How can a small protein grip a surface that combines greasy side chains with a strand whose backbone needs hydrogen-bond partners? That was the problem posed by this site on a Bastillevirus tRNA (cytosine34-2-O-)-methyltransferase. All structures and binding effects described here were computed, and none was measured at the bench.

Target sequence: MAGRDEIKNLTWQEAKEYMRRGKIVRHDSWSGYQNLWIMTGSEIAKQFSWGFGEMVGEPYIQDTYVYQDKKNRIHFGKKPPKSLRKDNDWIVCGTWTDKR

Starting binder, a 74-residue miniprotein: MLSKKEKEKLIAKLFKILAKEILTKKFKDKGAKVYVKDDGSVILEAKNLTNKDKEEANNIIQKTKARLIKRILN

Folding the sequences together gives this model.
């Protein structure tokens, strides 16, 4: 079981790297039901070199942040608040299964 | 002929309508409620979403944006 030694006290940059490798993270201030991960965009979006979540003019297709809130609603396309991105309170709490 | 700024506003307006319509229809059997926020992010509330459902929803969102950009900027 890979979770014996919990991967915690991550900075936002470290948490992003874990998410890019398929991990699910949470912030220490969140309940155990609130999770964040990254999904790649569609092939069509990548072909047009347009930004995710923004309109015409973005030079890149960006990964999509996906967030599950306390009420089991799924939020596509927004970073966590800036205050949470400045600390080192991020924790790896799971693995996002890629079943493409 | 629409300006670039007017085209961007049209894309944003149509994205809100189309993303909500397509996702609601796709996940109707799971009781989907869809909200599109002013910043272009999308909230999906539905019963029993699997990881595959979440991937499909993200793909629909991305494809909808790409199609609108292609149609309106061409």
């Amino acid at each position: 079981m890979a979770g014996r030694d919990e991967i915690k006290n991550l900075t936002w940059q470290e948490a992003k790297e874990y998410m890019r490798r398929g991990k699910i993270v949470r912030h220490d201030s969140w309940s155990g039901y609130q999770n964040l991960w990254i999904m790649t965009g569609s092939e069509i979006a990548k072909q047009f070199s347009w930004g995710f979540g923004e309109m015409v003019g973005e030079p890149y297709i960006q990964d999509t942040y996906v967030y599950q809130d306390k009420k089991n609603r799924i939020h596509f396309g927004k970073k966590p608040p800036k205050s949470l991105r400045k600390d080192n309170d991020w924790i790896v709490c799971g693995t996002w299964t890629d079943k493409r | 002929m629409l300006s670039k700024k007017e085209k961007e506003k049209l894309i944003a307006k149509l994205f809100k309508i189309l993303a909500k319509e397509i996702l609601t229809k796709k996940f109707k059997d799971k009781g989907a409620k869809v909200y599109v926020k002013d910043d272009g992010s999308v909230i999906l509330e539905a019963k029993n979403l699997t990881n595959k459902d979440k991937e499909e929803a993200n793909n629909i969102i991305q494809k909808t944006k790409a199609r609108l950009i292609k149609r309106i900027l061409n």

The binder paired its second strand with the target's strand at Ile74 and Phe76, and laid its second helix across target residues including Met39, Phe76 and Trp96. Each variant was compared with the working design, the best found up to that point.

Asp39Leu replaced a binder loop residue that formed a salt bridge with target Lys78. The model said the interface remained about as strong. The pose shifted and leucine found no steady partner, which suggested that the bridge had contributed little.

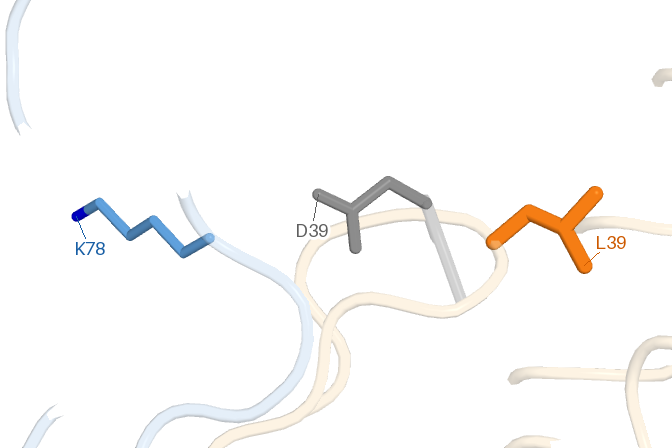
Asp39Leu near target Lys78, with the old side chain gray, the new one orange and target residues blue. Only one of the repeated predictions is pictured each time, with dashes for its possible hydrogen bonds; the text counts only contacts that most of the models share.

Ile69Arg altered a position in the binder's second helix with no steady target contact. It left an equally good binder, by prediction. Arginine found no partner either. In a shifted pose, binder Asn51 reached target Thr97 and Asp98, while binder Glu55 lost its hydrogen bond to target Trp96, changes that may have offset each other.

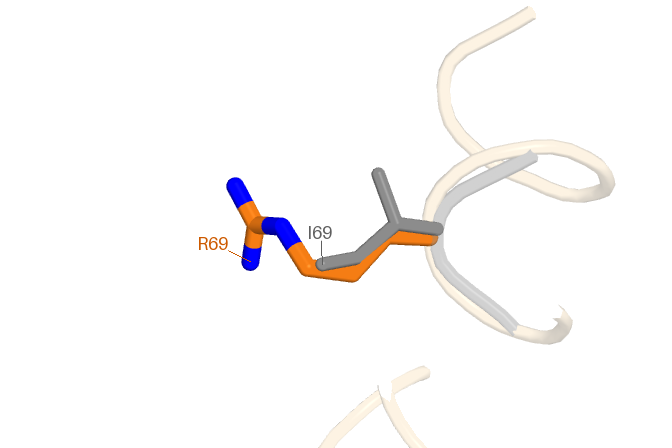
Ile69Arg, with the old binder overlaid on the new pose and no target residue close enough to draw.

Leu49Ala shortened a binder loop residue that grazed target Ile74. With alanine installed, the binder was predicted to be inferior. That light contact vanished, and the leucine may also have supported the loop between strand and helix.

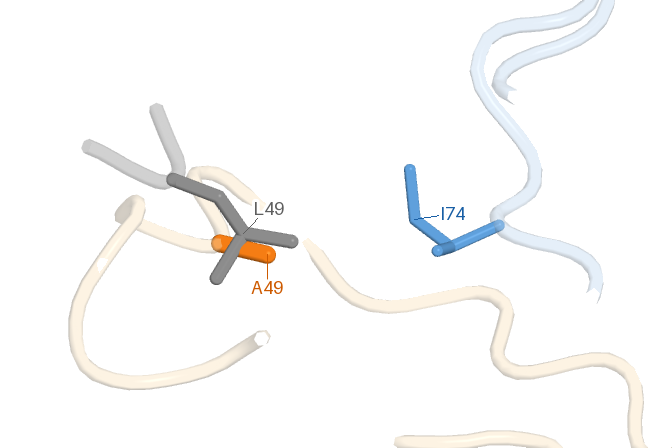
Ala replacing binder Leu49 beside target Ile74.

Ala12Thr fell in the binder's first helix, where alanine had no lasting contact with the target. The modelled interface was about as good as before. Although the pose moved, threonine also stayed clear of the target, probably explaining the indifference.

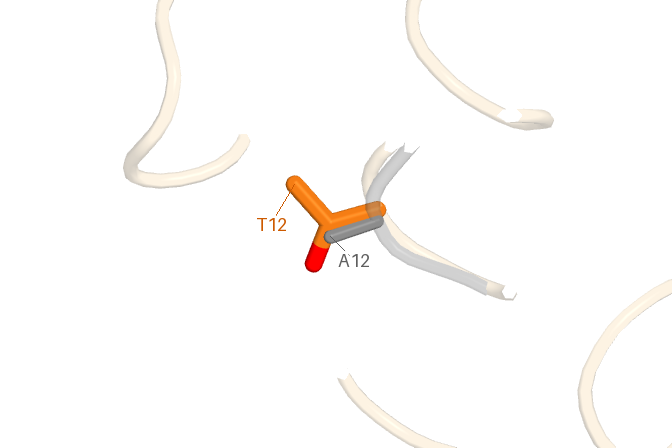
Ala12Thr, with the old binder overlaid on the new pose and no target residue within drawing range.

Lys54Arg changed a residue of the binder's second helix that lay against target Trp37, Ile74 and Trp96. The result was a weaker predicted binder. The pose shifted, and arginine kept only Ile74. Its broad guanidinium group apparently fitted between the tryptophans less well than lysine's slender chain.

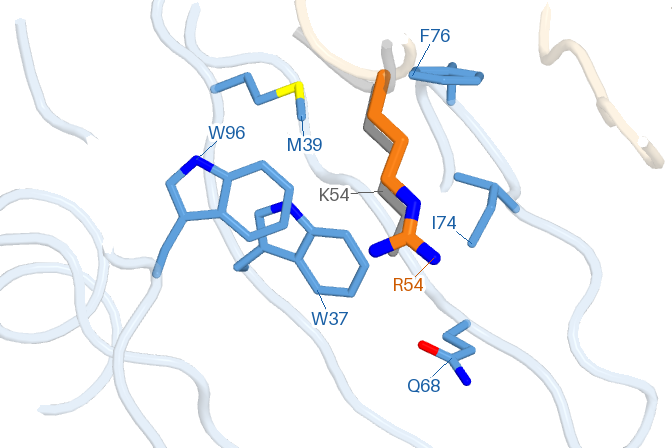
Lys54Arg among target Trp37, Ile74 and Trp96.

Leu44Glu changed a residue in the binder's second strand that hydrogen-bonded backbone to backbone with target Ile74 and rested on Phe76. With glutamate there, the binder was expected to be far inferior. No reliable pose emerged. Burying a carboxylate against an aromatic ring would likely be costly.

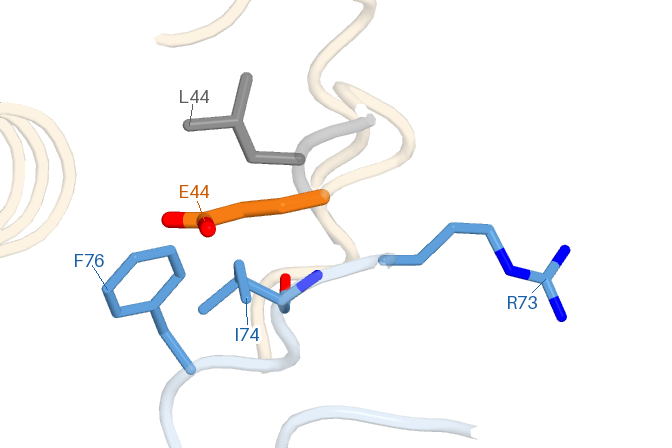
Leu44Glu overlaid on the earlier design's pose, near target Arg73, Ile74 and Phe76.

Leu44Gln put a neutral amide in place of the same leucine on target Phe76. The model said this greatly weakened the interface, and again could not place the binder with confidence. Charge alone therefore could not explain the glutamate result, and the position seemed to need a hydrophobic side chain.

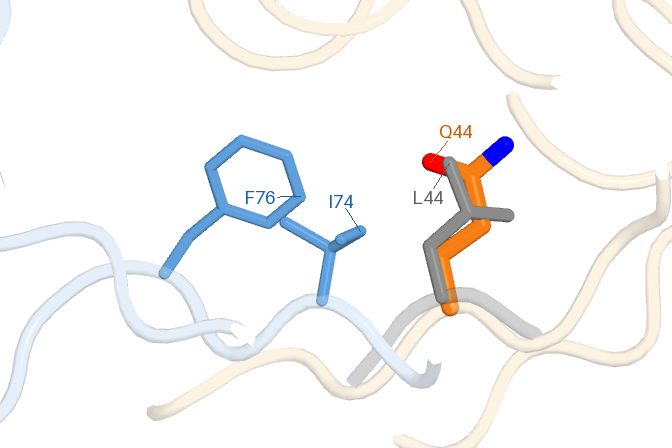
Leu44Gln overlaid on the earlier design's pose, beside target Ile74 and Phe76.

Ala66Lys lengthened a residue in the binder's second helix that touched target Phe48. Predicted binding fell. Lysine held no steady contact, the pose shifted, and binder Glu55 lost its hydrogen bond to target Trp96. A long, charged chain probably could not settle where the methyl group had sat.

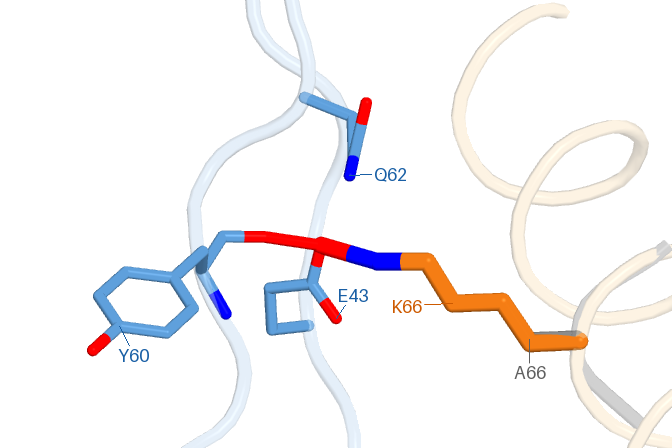
Ala66Lys near target Glu43, Tyr60 and Gln62, with the old binder overlaid on the new pose.

Glu56Gln removed a charge from the binder's second helix, at a position without steady target contact. With it installed, the binder was predicted to be superior, and this variant became the working design. Glutamine also lacked a partner, and the shifted pose lost the hydrogen bond from binder Glu55 to target Trp96, so the contacts did not explain the gain.

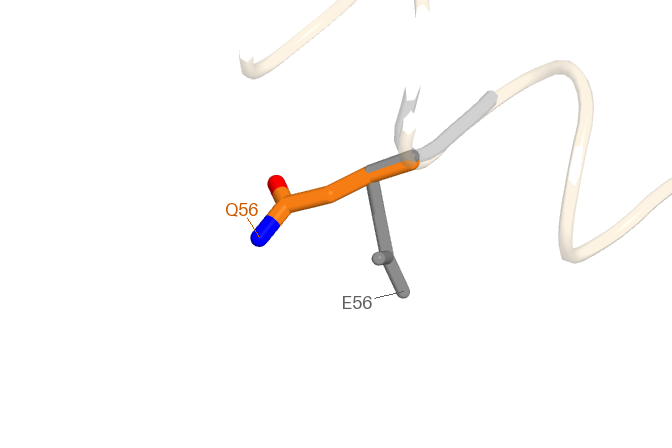
Glu56Gln, with the old binder overlaid on the new pose and no target residue near enough to show.

Asn58Asp, made on this new background, changed a binder helix residue nestled against target Met39, Thr64 and Phe76. The modelled interface became much weaker. In a shifted pose, aspartate kept all three neighbors and even hydrogen-bonded to Thr64. That bond probably could not repay the cost of stripping water from a charge in such greasy surroundings.

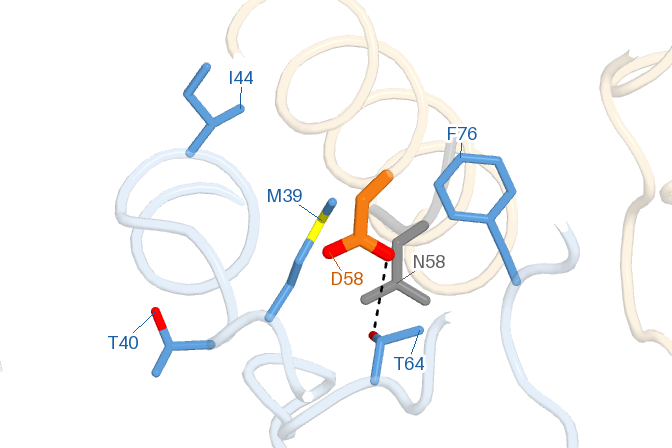
Asn58Asp among target Met39, Thr64 and Phe76.

Lys54Met replaced the binder lysine, which in the working design touched target Ile74 and Trp96. It left a binder of about equal predicted strength and was not kept. Methionine held both contacts and added target Trp37. As the pose shifted, binder Asn51 reached target Arg100 and binder Asn58 hydrogen-bonded to target Thr64. Considered alongside arginine, this suggested that a slim, flexible shape mattered more here than positive charge.

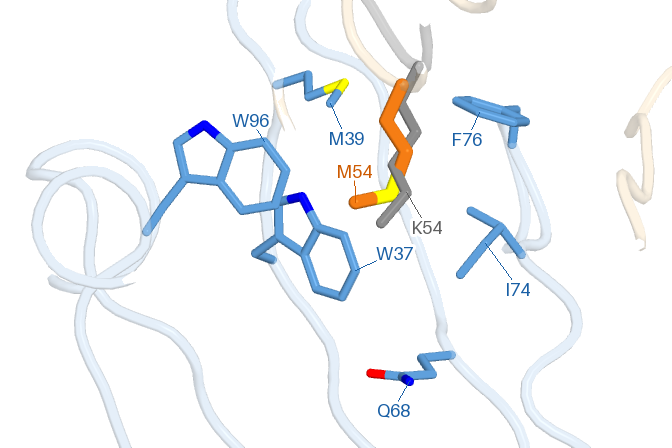
Lys54Met among target Trp37, Ile74 and Trp96.

Leu44Phe enlarged the binder's strand residue that paired with target Ile74 and leaned on Phe76. This binder was computed to be inferior. Both contacts survived, but the pose moved. Hydrophobicity seemed to preserve the docking that the polar substitutions had lost, while the rigid ring probably fitted less well than leucine.

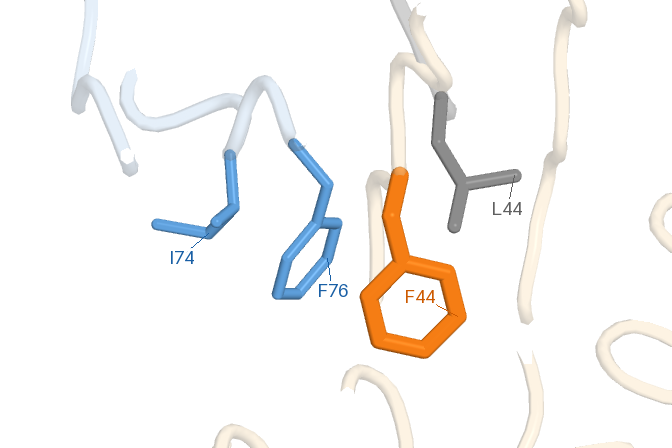
Leu44Phe beside target Ile74 and Phe76.

Glu55Asp shortened a binder helix residue that lay on target Trp96. The model said the interface weakened. Aspartate only brushed target Met39 and Trp96 in a shifted pose, although binder Lys54 gained a hydrogen bond to target Gln68. Glutamate's extra methylene probably supplied useful reach and packing.

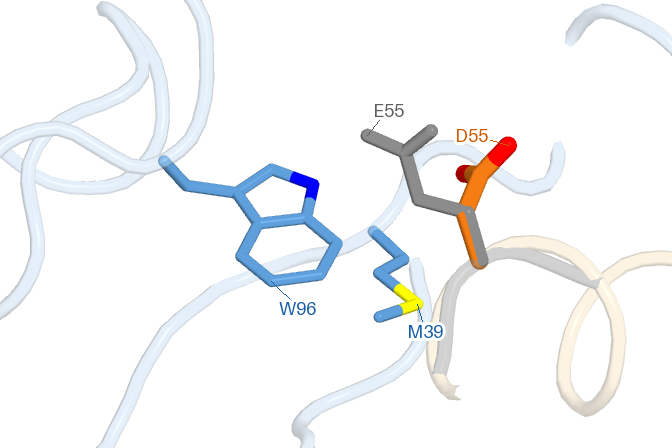
Glu55Asp near target Met39 and Trp96, with the old binder overlaid on the new pose.

Leu49Met returned to the binder loop residue that lightly touched target Ile74. It gave a weaker binder in the prediction. Methionine made fuller contact with Ile74, and binder Lys54 hydrogen-bonded to target Gln68, so the contacts offered no explanation. Since alanine had also lost ground, leucine's branched shape may have mattered to the loop itself.

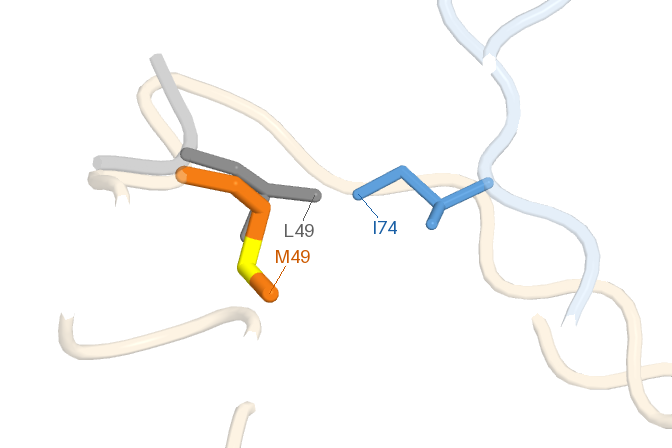
Leu49Met beside target Ile74.

Asn58Ser trimmed the binder residue set against target Met39, Thr64 and Phe76. With serine installed, the binder was expected to be far inferior. The pose shifted and the Thr64 contact disappeared, while binder Lys54 gained a hydrogen bond to target Gln68. Serine was apparently too short and aspartate too charged, whereas asparagine combined reach with neutrality.

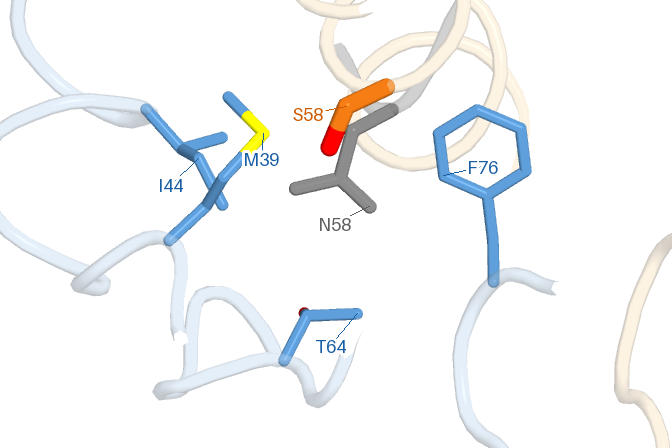
Asn58Ser among target Met39, Thr64 and Phe76.

Asn51Phe introduced a ring early in the binder's second helix, where asparagine touched target Trp96. The modelled interface weakened. Phenylalanine contacted target Met39 and Trp96, but binder Lys54 lost its hold on Trp96. The ring may have displaced a useful neighbor.

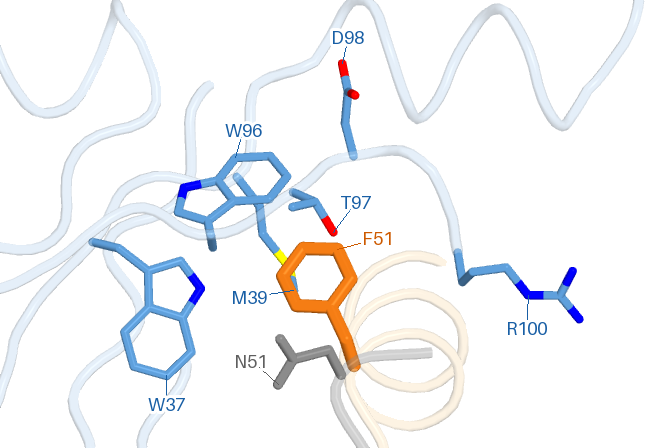
Asn51Phe near target Met39 and Trp96.

Asn59Phe placed a ring farther along the same binder helix, where asparagine had no steady target contact. It left a stronger predicted binder, which became the working design. Phenylalanine settled against target Ile44, Phe48 and Trp50. In the shifted pose, binder Glu55 gained contacts with target Met39 and Ile44 and a hydrogen bond to Gln47. Covering this hydrophobic patch probably drove the gain.

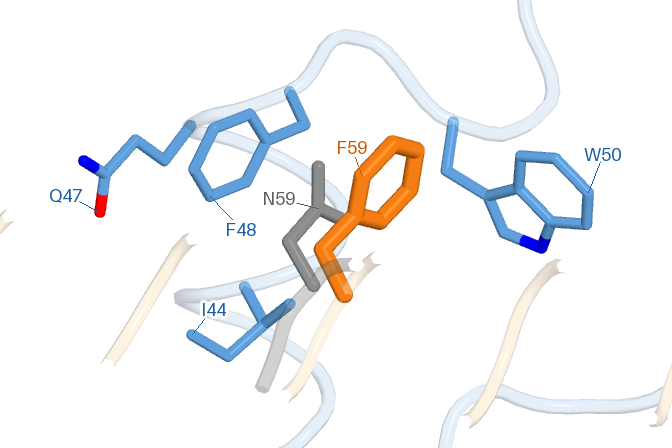
Asn59Phe against target Ile44, Gln47, Phe48 and Trp50.

The best design overall carried Glu56Gln+Asn59Phe. It was predicted to bind far better than the starting design, with a confidently modelled interface in which binder Gln56 now touched target Phe48.

Final binder: MLSKKEKEKLIAKLFKILAKEILTKKFKDKGAKVYVKDDGSVILEAKNLTNKDKEQANFIIQKTKARLIKRILN

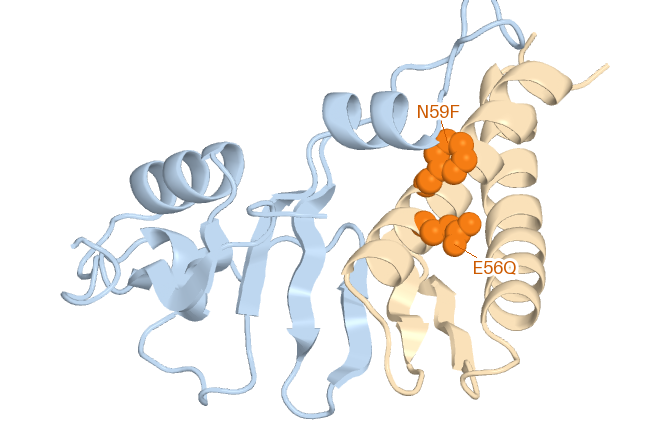
The final complex, with the target pale blue, the binder pale orange and the side chains that differ from the start as orange spheres.

For this target, the predictions favored a binder that paired its strand with target Ile74 and Phe76 through the backbone of Val42 and Leu44, with leucine's hydrophobic side chain on Phe76. Along the binder's helix, they favored neutral Asn58 against target Met39, Thr64 and Phe76, and an aromatic residue at binder position 59 over target Ile44, Phe48 and Trp50. The binder also did best with a slender lysine or methionine at 54, glutamate's length at 55, glutamine over glutamate at 56 and leucine at loop position 49.

The costliest choices in the models were polar side chains at binder position 44 and a charged or shortened one at 58. Rings at 44 or 51, arginine at 54 and lysine at 66 were also disfavored. Added contacts alone did not ensure better predicted binding: hydrophobic bulk helped where it covered an open patch, and not where it appeared to crowd existing packing.